The surface this binder covers is an exposed β-strand edge and the helix beside it, on an ACT domain-containing protein from a Gemmatimonadales bacterium. The binder is a nanobody of 126 residues, numbered sequentially along the chain rather than by an antibody scheme.

Here is the target: MHAQYTVTALTEKENSSFLRLISAMGRHRIAIESYACSTSRSGATYKHVLTVRARPEGMRRAVKQIGGYVGVLGICYRGLEENANSEKAG

And here is the starting nanobody: EVQLVESGGGLVQPGGSLRLSCAASGRTISDYIMAWFRQAPGQEREFVAGISRGDGLTLYADSVRGRFTNSRDNSKNTLYLQMNSLRAEDTAVYYCAALRSEWYGVFKNADAYDYWGQGTLVTVSS

The two are predicted to dock like this:
């Protein structure tokens, strides 16, 4: 079963960061639906925002692999279609 | 909001083991991304290990992978760092940090985290 996720990754400002993210997604059979990259407010890092479709275990494995890369400062994800009743203010 | 208190630091010989605890109060830690950082004299804080909210994935700095294990016990509202095969370069003040998040994941940059403990000193020497 596949689910939709939003993925946010913070990386050092290196062009190879994009290619490594995309390659890792492919290795874990994650379908990328959208990708945006911007410079952080500090100007020192890139913020990568993706929407993807993946099996939950594949998503977790990809995040673990990407999070271990040199130059990746952080990575997080959440379900796009999680139940709205679990959403909270704040 | 959440308050963090580290304990378990001390003096240990090279090759030894030590377990650090980070006891949380005010809120349950299951809603938090949590991490251990360390700081040696004259150096900046360094990411050691992080754990996603809930009982999610863990990430480790390359320098500690295979030697340290990060875990949480939600029933005790406590994060643990089991440190094995300790070396002199592991000497540092170890800090527990937390970020409340609806997201699963880990951040290695210290400025991502809103809540910090006071630190516990680990000294590895003969």
């Amino acid at each position: 079963m596949h689910a939709q996720y939003t993925v946010t990754a913070l990386t050092e400002k290196e062009n190879s960061s994009f290619l490594r993210l995309i390659s890792a997604m492919g290795r874990h059979r994650i379908a990328i639906e959208s990708y945006a990259c911007s410079t952080s407010r500090s100007g020192a890092t890139y913020k990568h925002v993706l929407t993807v479709r993946a099996r939950p275990e594949g998503m977790r494995r990809a995040v673990k692999q990407i999070g271990g890369y040199v130059g990746v400062l952080g990575i997080c994800y959440r379900g796009l279609e999680e139940n709205a009743n679990s959403e909270k203010a704040g | 909001e959440v308050q963090l208190v580290e304990s378990g630091g001390g003096l240990v010989q090279p090759g030894g083991s030590l377990r650090l605890s980070c006891a949380a109060s005010g809120r349950t830690i299951s809603d938090y991304i949590m991490a251990w950082f360390r700081q040696a004299p004259g150096q900046e804080r360094e990411f050691v290990a992080g754990i996603s909210r809930g009982d999610g994935l863990t990430l480790y700095a390359d320098s500690v992978r295979g030697r340290f294990t990060n875990s949480r016990d939600n029933s005790k509202n406590t994060l643990y760092l089991q440190m094995n095969s300790l070396r002199a370069e592991d000497t540092a003040v170890y800090y527990c940090a937390a970020l409340r998040s609806e997201w699963y994941g880990v951040f290695k940059n210290a400025d991502a985290y809103d809540y910090w403990g006071q630190g516990t000193l680990v000294t590895v020497s003969s």

The binder's CDR3 loop runs along the target strand from Leu73 to Arg78, pairing backbone to backbone, while CDR2 rests on the helix from Arg60 to Gly68. Every structure and effect we discuss comes from a computer prediction, and none is measured.

## Mutant 1: Gly105 to Lys

We begin in CDR3, where Gly105 only grazes the target's Ile75 and Cys76. With lysine here, the design is expected to be a much weaker binder. The model cannot place it reliably on the target. Glycine sits between two residues that pair with the strand, so there may be little room for a side chain.

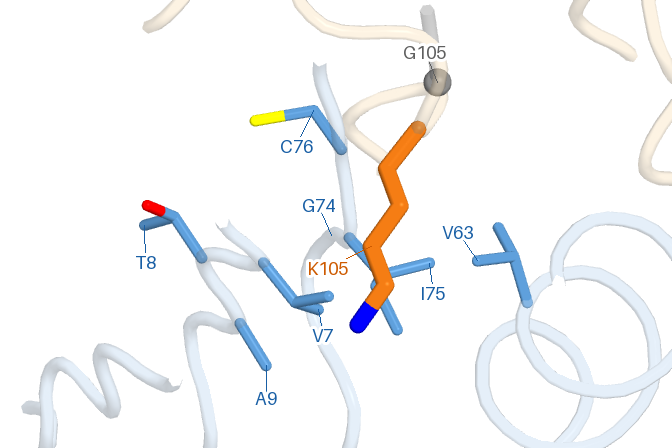
Gly105 to Lys, overlaid on the earlier pose near Thr8, Ile75 and Cys76, with the old side chain gray, the new one orange and target residues blue. Only one of the repeated predictions is pictured each time, with dashes for its possible hydrogen bonds; a bond that most other predictions lack is treated as absent in the text.

## Mutant 2: Leu59 to His

In CDR2, Leu59 lies against Lys64 and Gly67 of the target helix. Changing it to histidine is predicted to diminish binding. Histidine keeps the Gly67 contact and hydrogen bonds to the backbone of Val63 and Lys64, and the binder's Asp55 gains a salt bridge with Arg60. Apparently these polar contacts do not make up for leucine's nonpolar packing.

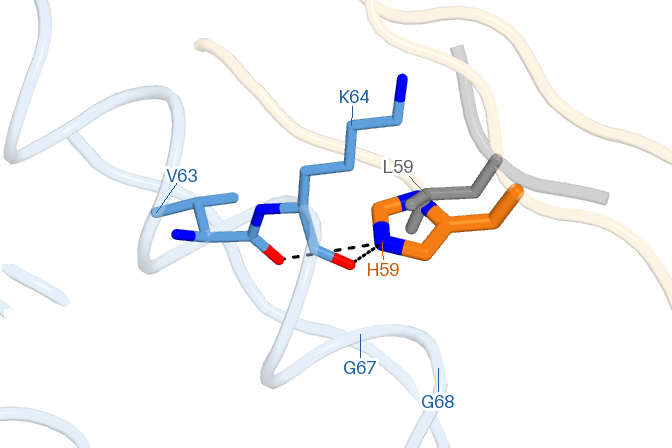
Leu59 to His, beside the target's Val63, Lys64 and Gly67.

## Mutant 3: Tyr104 to Asp

Tyr104 of CDR3 meets the target's Tyr77 through both a backbone hydrogen bond and side-chain packing. With aspartate, the modelled interaction gets weaker. The backbone bond survives, though the packing is missing in this model. A short, negatively charged side chain is probably a poor neighbour for that aromatic ring.

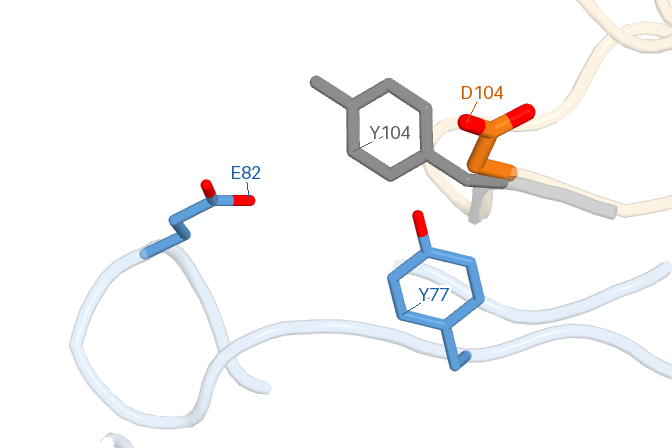
Tyr104 to Asp, with the target's Tyr77 and Glu82.

## Mutant 4: Phe107 to Met

Next, methionine replaces Phe107, which covers Gly74 and Cys76 on the target strand. The substitution is predicted to be strongly deleterious, and no dependable pose emerges. Both residues are hydrophobic, so perhaps methionine is too flexible to hold this stretch of CDR3 in shape.

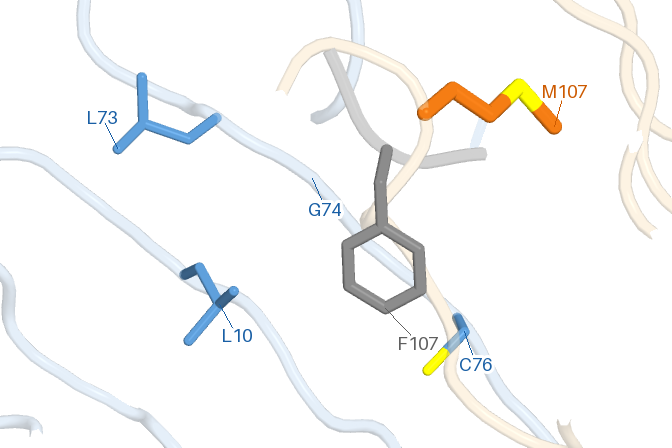
Phe107 to Met, overlaid on the earlier pose near the target's Leu73, Gly74 and Cys76.

## Mutant 5: Gly105 to Ile

Now isoleucine takes the place of Gly105, with its faint contact to Ile75 and Cys76. The modelled interaction gets far weaker, and the binding geometry becomes uncertain. Since isoleucine is uncharged, lysine's charge seems unlikely to be the whole problem.

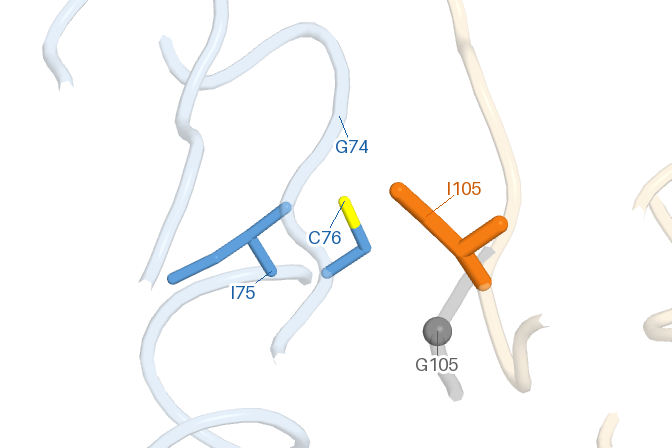
Gly105 to Ile, facing the target's Gly74, Ile75 and Cys76.

## Mutant 6: Gly105 to Ala

Alanine adds just a methyl group to Gly105, opposite the same two target residues. This is predicted to diminish binding sharply, again leaving no reliable pose. Either the gap is extremely tight, or the loop needs a backbone conformation that only glycine adopts easily.

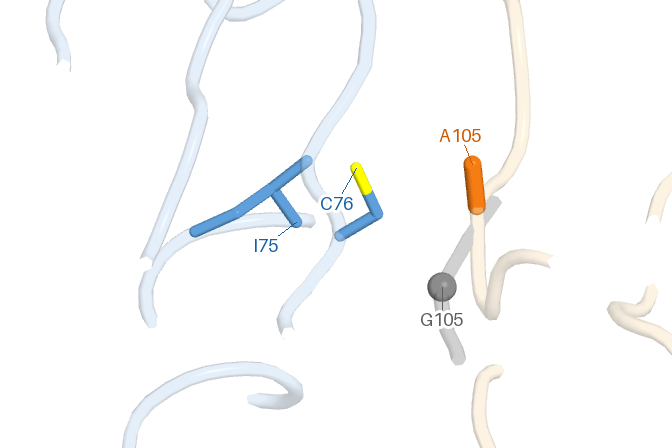
Gly105 to Ala, next to the target's Ile75 and Cys76.

## Mutant 7: Lys108 to Arg

Lys108 of CDR3 hydrogen bonds to the target backbone at Gly67 and Val72, and both pairs with and leans on Leu73. The arginine mutant is expected to be a weaker binder. Its placement is too uncertain to read contacts from. The charge is conserved, so lysine's compact tip may fit among those backbone oxygens better than arginine's broad, flat one.

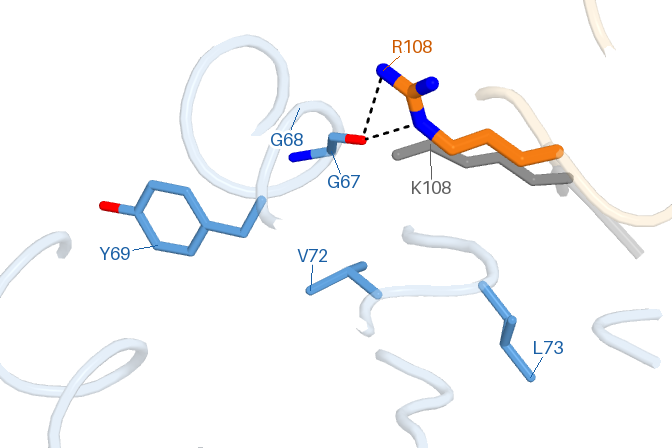
Lys108 to Arg, near the target's Gly67, Val72 and Leu73.

## Mutant 8: Leu57 to Tyr

Back in CDR2, Leu57 rests on the target's Arg60 and Val63. Tyrosine here is predicted to be neutral. It contacts Val63 and Lys64 instead, which looks like an even trade along the helix. We keep the leucine.

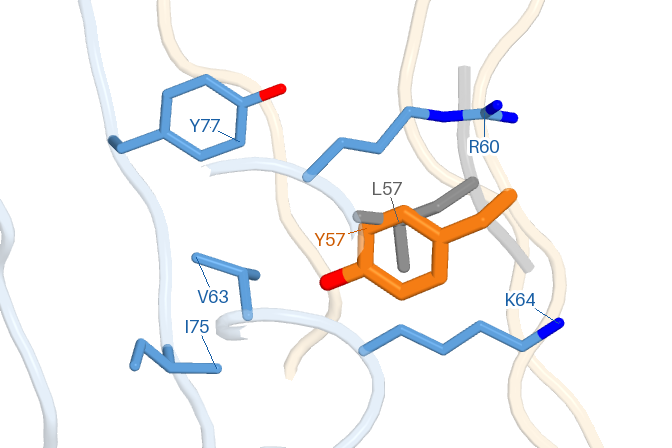
Leu57 to Tyr, against the target's Arg60, Val63 and Lys64.

## Mutant 9: Trp103 to Ile

Trp103 of CDR3 spreads over the target's Thr6, Cys76, Tyr77 and Arg78. When it becomes isoleucine, the modelled interaction gets much weaker, and the complex has no well-defined arrangement. A small branched side chain presumably cannot span two strands as the indole ring does.

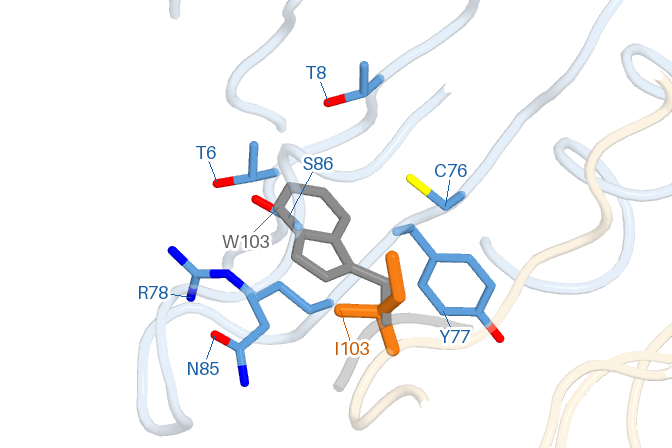
Trp103 to Ile, over the target's Thr6, Cys76, Tyr77 and Arg78.

## Mutant 10: Gly105 to Arg

We return to Gly105, still just brushing Ile75 and Cys76, and put in arginine. The effect is predicted to be severely deleterious. The model finds no trustworthy pose, as we would expect if this site has no room for a side chain.

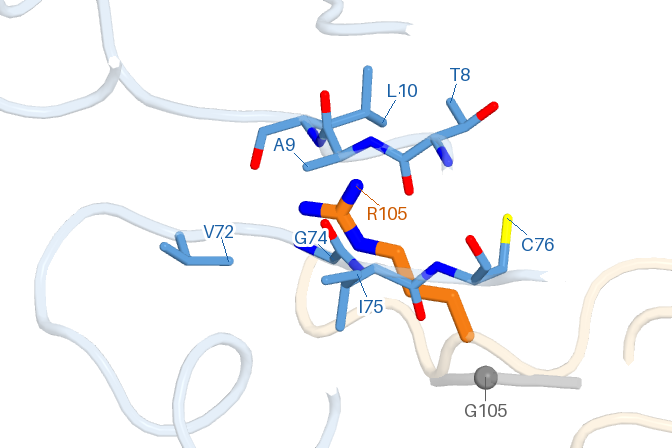
Gly105 to Arg, overlaid on the earlier pose near the target's Thr8, Ile75 and Cys76.

## Mutant 11: Lys108 to Ile

Here isoleucine replaces Lys108, the residue that contacts the target's Gly67, Val72 and Leu73. This mutant is expected to be a far weaker binder, with no settled position on the target. Isoleucine has no side-chain hydrogen bond donor, which may explain why it fares even worse than arginine.

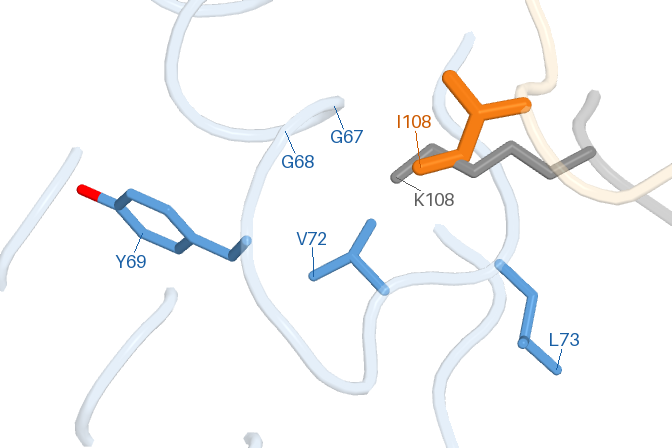
Lys108 to Ile, near the target's Gly67, Val72 and Leu73.

## Mutant 12: Phe107 to Ile

Phe107, lying over the target's Gly74 and Cys76, now becomes isoleucine. This is predicted to boost binding greatly, and the mutant becomes the best design so far. Isoleucine touches only Cys76, so the contacts do not explain the gain. Unlike methionine or phenylalanine, it branches close to the backbone, which may steady the extended shape needed for strand pairing.

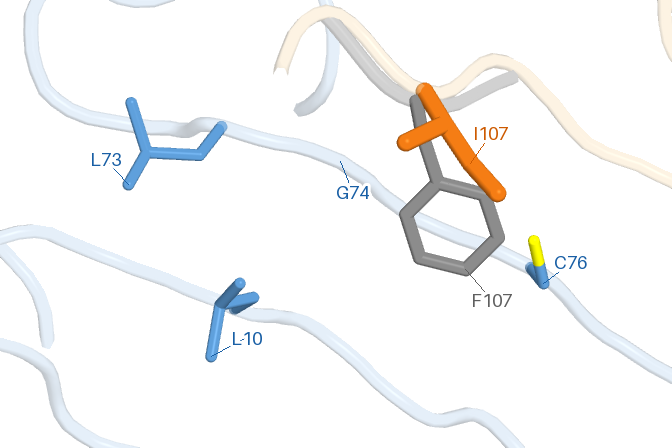
Phe107 to Ile, beside the target's Gly74 and Cys76.

## Mutant 13: Leu99 to Tyr

With Ile107 in place, tyrosine replaces Leu99, a CDR3 residue without any consistent target contact. The modelled interaction gets stronger, so we carry this substitution forward too. Tyrosine reaches the target's terminal Gly90. The binder's Lys108 adds a hydrogen bond to the Tyr69 backbone and Asn109 pairs with Leu73, while Leu57 loses a contact with Lys64. The benefit may come largely from a better-seated loop.

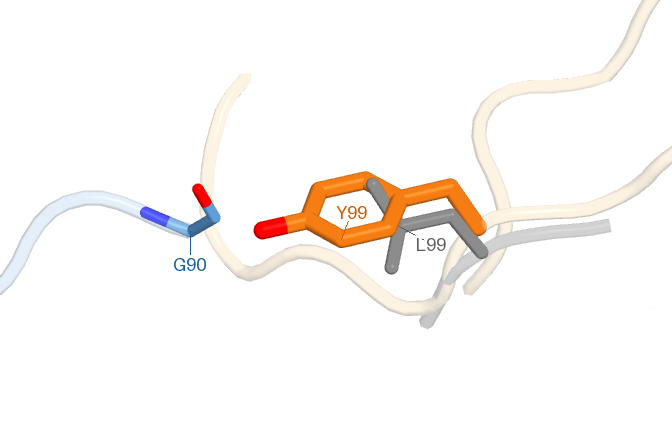
Leu99 to Tyr, with the target's Gly90.

## Mutant 14: Tyr104 to Arg

On the design carrying Tyr99 and Ile107, arginine replaces Tyr104, the partner of the target's Tyr77. The change is predicted to be neutral, and we stay with tyrosine. Arginine keeps both the backbone bond and the packing, and the binder's Leu59 picks up Gly68. A long side chain with a flat end can apparently stand in for the ring.

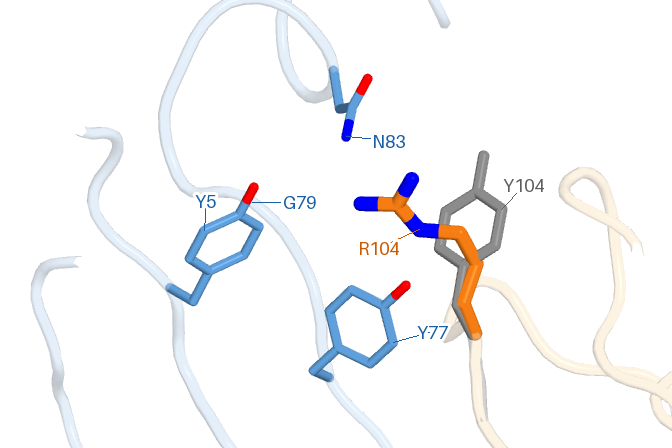
Tyr104 to Arg, alongside the target's Tyr77.

## Mutant 15: Gly105 to Phe

In the best design so far, Gly105 skims the target's Ile75, Cys76 and Tyr77. Phenylalanine here is predicted to diminish binding drastically. The model again fails to settle on a pose, suggesting that the altered loop still needs glycine.

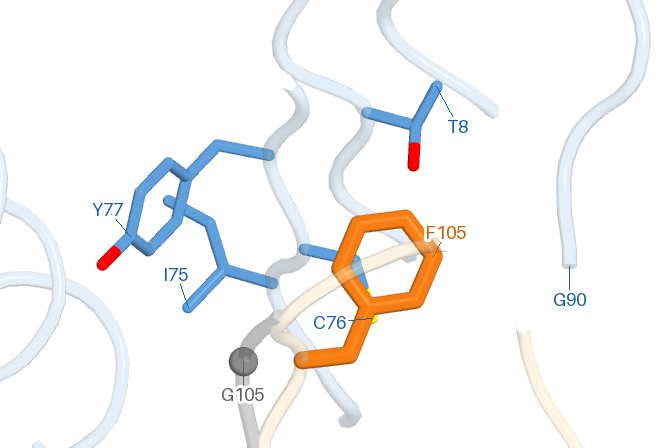
Gly105 to Phe, overlaid on the earlier pose near the target's Ile75, Cys76 and Tyr77.

## Mutant 16: Val106 to Trp

Val106 of CDR3 contributes a backbone hydrogen bond to the target's Ile75. With tryptophan, the design is expected to be a weaker binder. Yet that bond remains, and the ring reaches Val63 and Lys64 on the helix. The contacts do not account for the loss, though the bulky indole may fit awkwardly.

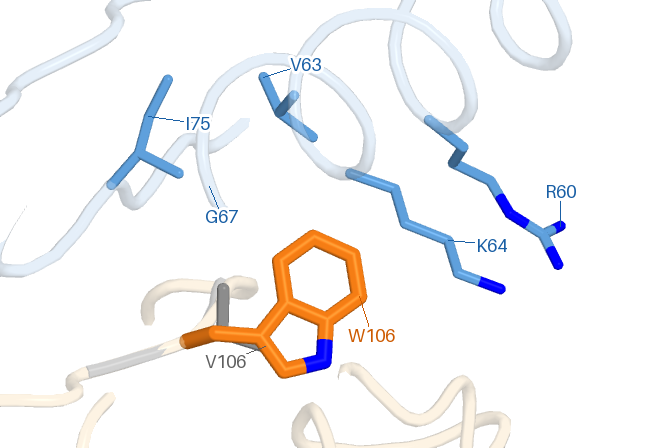
Val106 to Trp, among the target's Val63, Lys64 and Ile75.

## Mutant 17: Tyr104 to Asp

Aspartate again replaces Tyr104, which pairs with and rests on the target's Tyr77, now with Tyr99 and Ile107 present. The substitution is predicted to be deleterious. This time both Tyr77 contacts persist, while the binder's Leu57 gains Lys64 and Leu59 gains Gly68. Lost packing therefore cannot be the whole story, and the negative charge may be unwelcome.

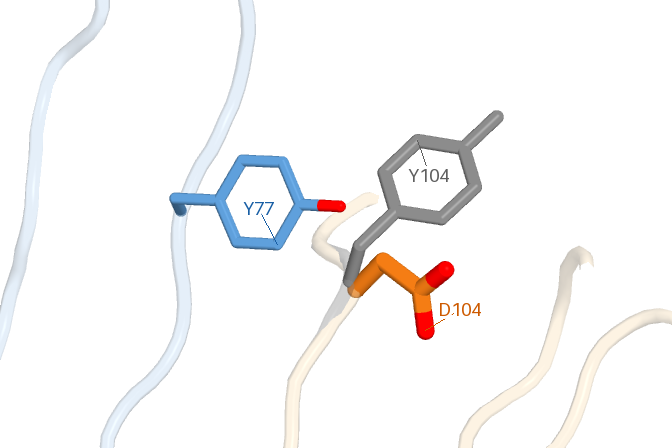
Tyr104 to Asp, next to the target's Tyr77.

## Mutant 18: Val106 to Phe

Val106, backbone-bonded to the target's Ile75, now becomes phenylalanine. The modelled interaction gets stronger, making this the best design so far. The bond holds and the ring meets Val63 and Lys64. The binder's Thr58 gains a backbone hydrogen bond to Lys64, while Ile107 leaves Cys76. Tryptophan reaches the same helix residues, so the difference probably lies in how comfortably the smaller ring fits.

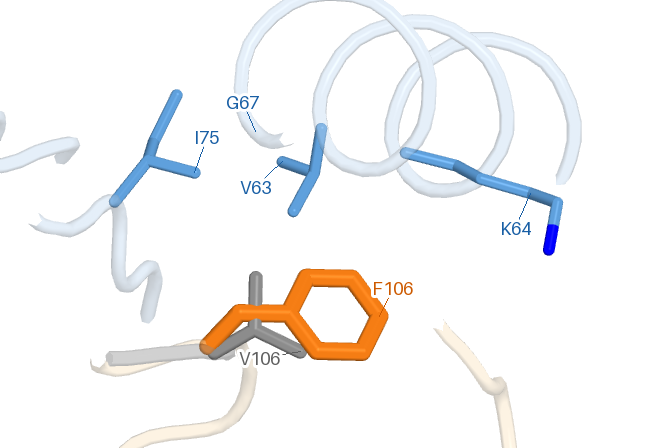
Val106 to Phe, among the target's Val63, Lys64 and Ile75.

## Mutant 19: Glu102 to Pro

Glu102 of CDR3 starts out in a salt bridge with the target's Arg78, but hardly touches it in the design carrying Phe106. Proline here is predicted to leave binding about the same, and we keep glutamate. Proline rests against Arg78, and the binder's Asp55 forms a salt bridge with Arg60. The original charge pair seems dispensable by this stage.

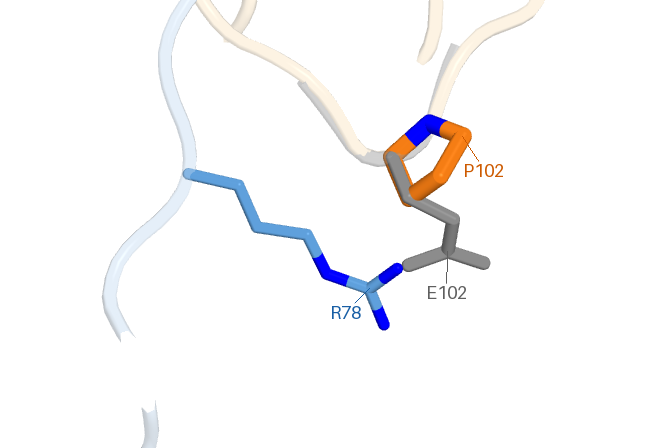
Glu102 to Pro, beside the target's Arg78.

## What this target wants

The best design overall combines Leu99 to Tyr, Val106 to Phe and Phe107 to Ile. It has a confidently modelled interface and is expected to be a much stronger binder than the start.

Here is its sequence: EVQLVESGGGLVQPGGSLRLSCAASGRTISDYIMAWFRQAPGQEREFVAGISRGDGLTLYADSVRGRFTNSRDNSKNTLYLQMNSLRAEDTAVYYCAAYRSEWYGFIKNADAYDYWGQGTLVTVSS

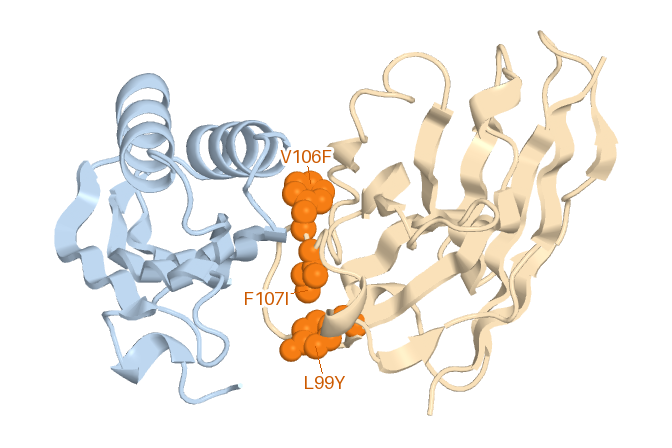
The whole final complex, with the target pale blue, the binder pale orange and the side chains that differ from the start as orange spheres.

The predictions favor a CDR3 that pairs with the target's strand edge, joining binder residues 104 to Tyr77, 106 to Ile75, and 108 and 109 to Leu73. Along that stretch, they favor the broad ring of Trp103 over Thr6 and Cys76 to Arg78, tyrosine or arginine at 104, and glycine at 105. Phenylalanine suits 106, where it reaches the helix, and lysine suits 108, where it bonds to the backbone of Gly67, Tyr69 and Val72.

Isoleucine at 107 and tyrosine at 99 are also favored, perhaps for shaping the loop, since neither keeps a firm target contact in the final model. In CDR2, leucine at 59 provides nonpolar packing on the helix, while 57 accepts leucine or tyrosine.

The predictions argue against any side chain at 105, a smaller aliphatic residue at 103, arginine or isoleucine at 108, aspartate at 104, tryptophan at 106, methionine at 107 and histidine at 59. Extra contacts alone do not ensure better predicted binding here, where the fit of CDR3 against the strand appears to matter most.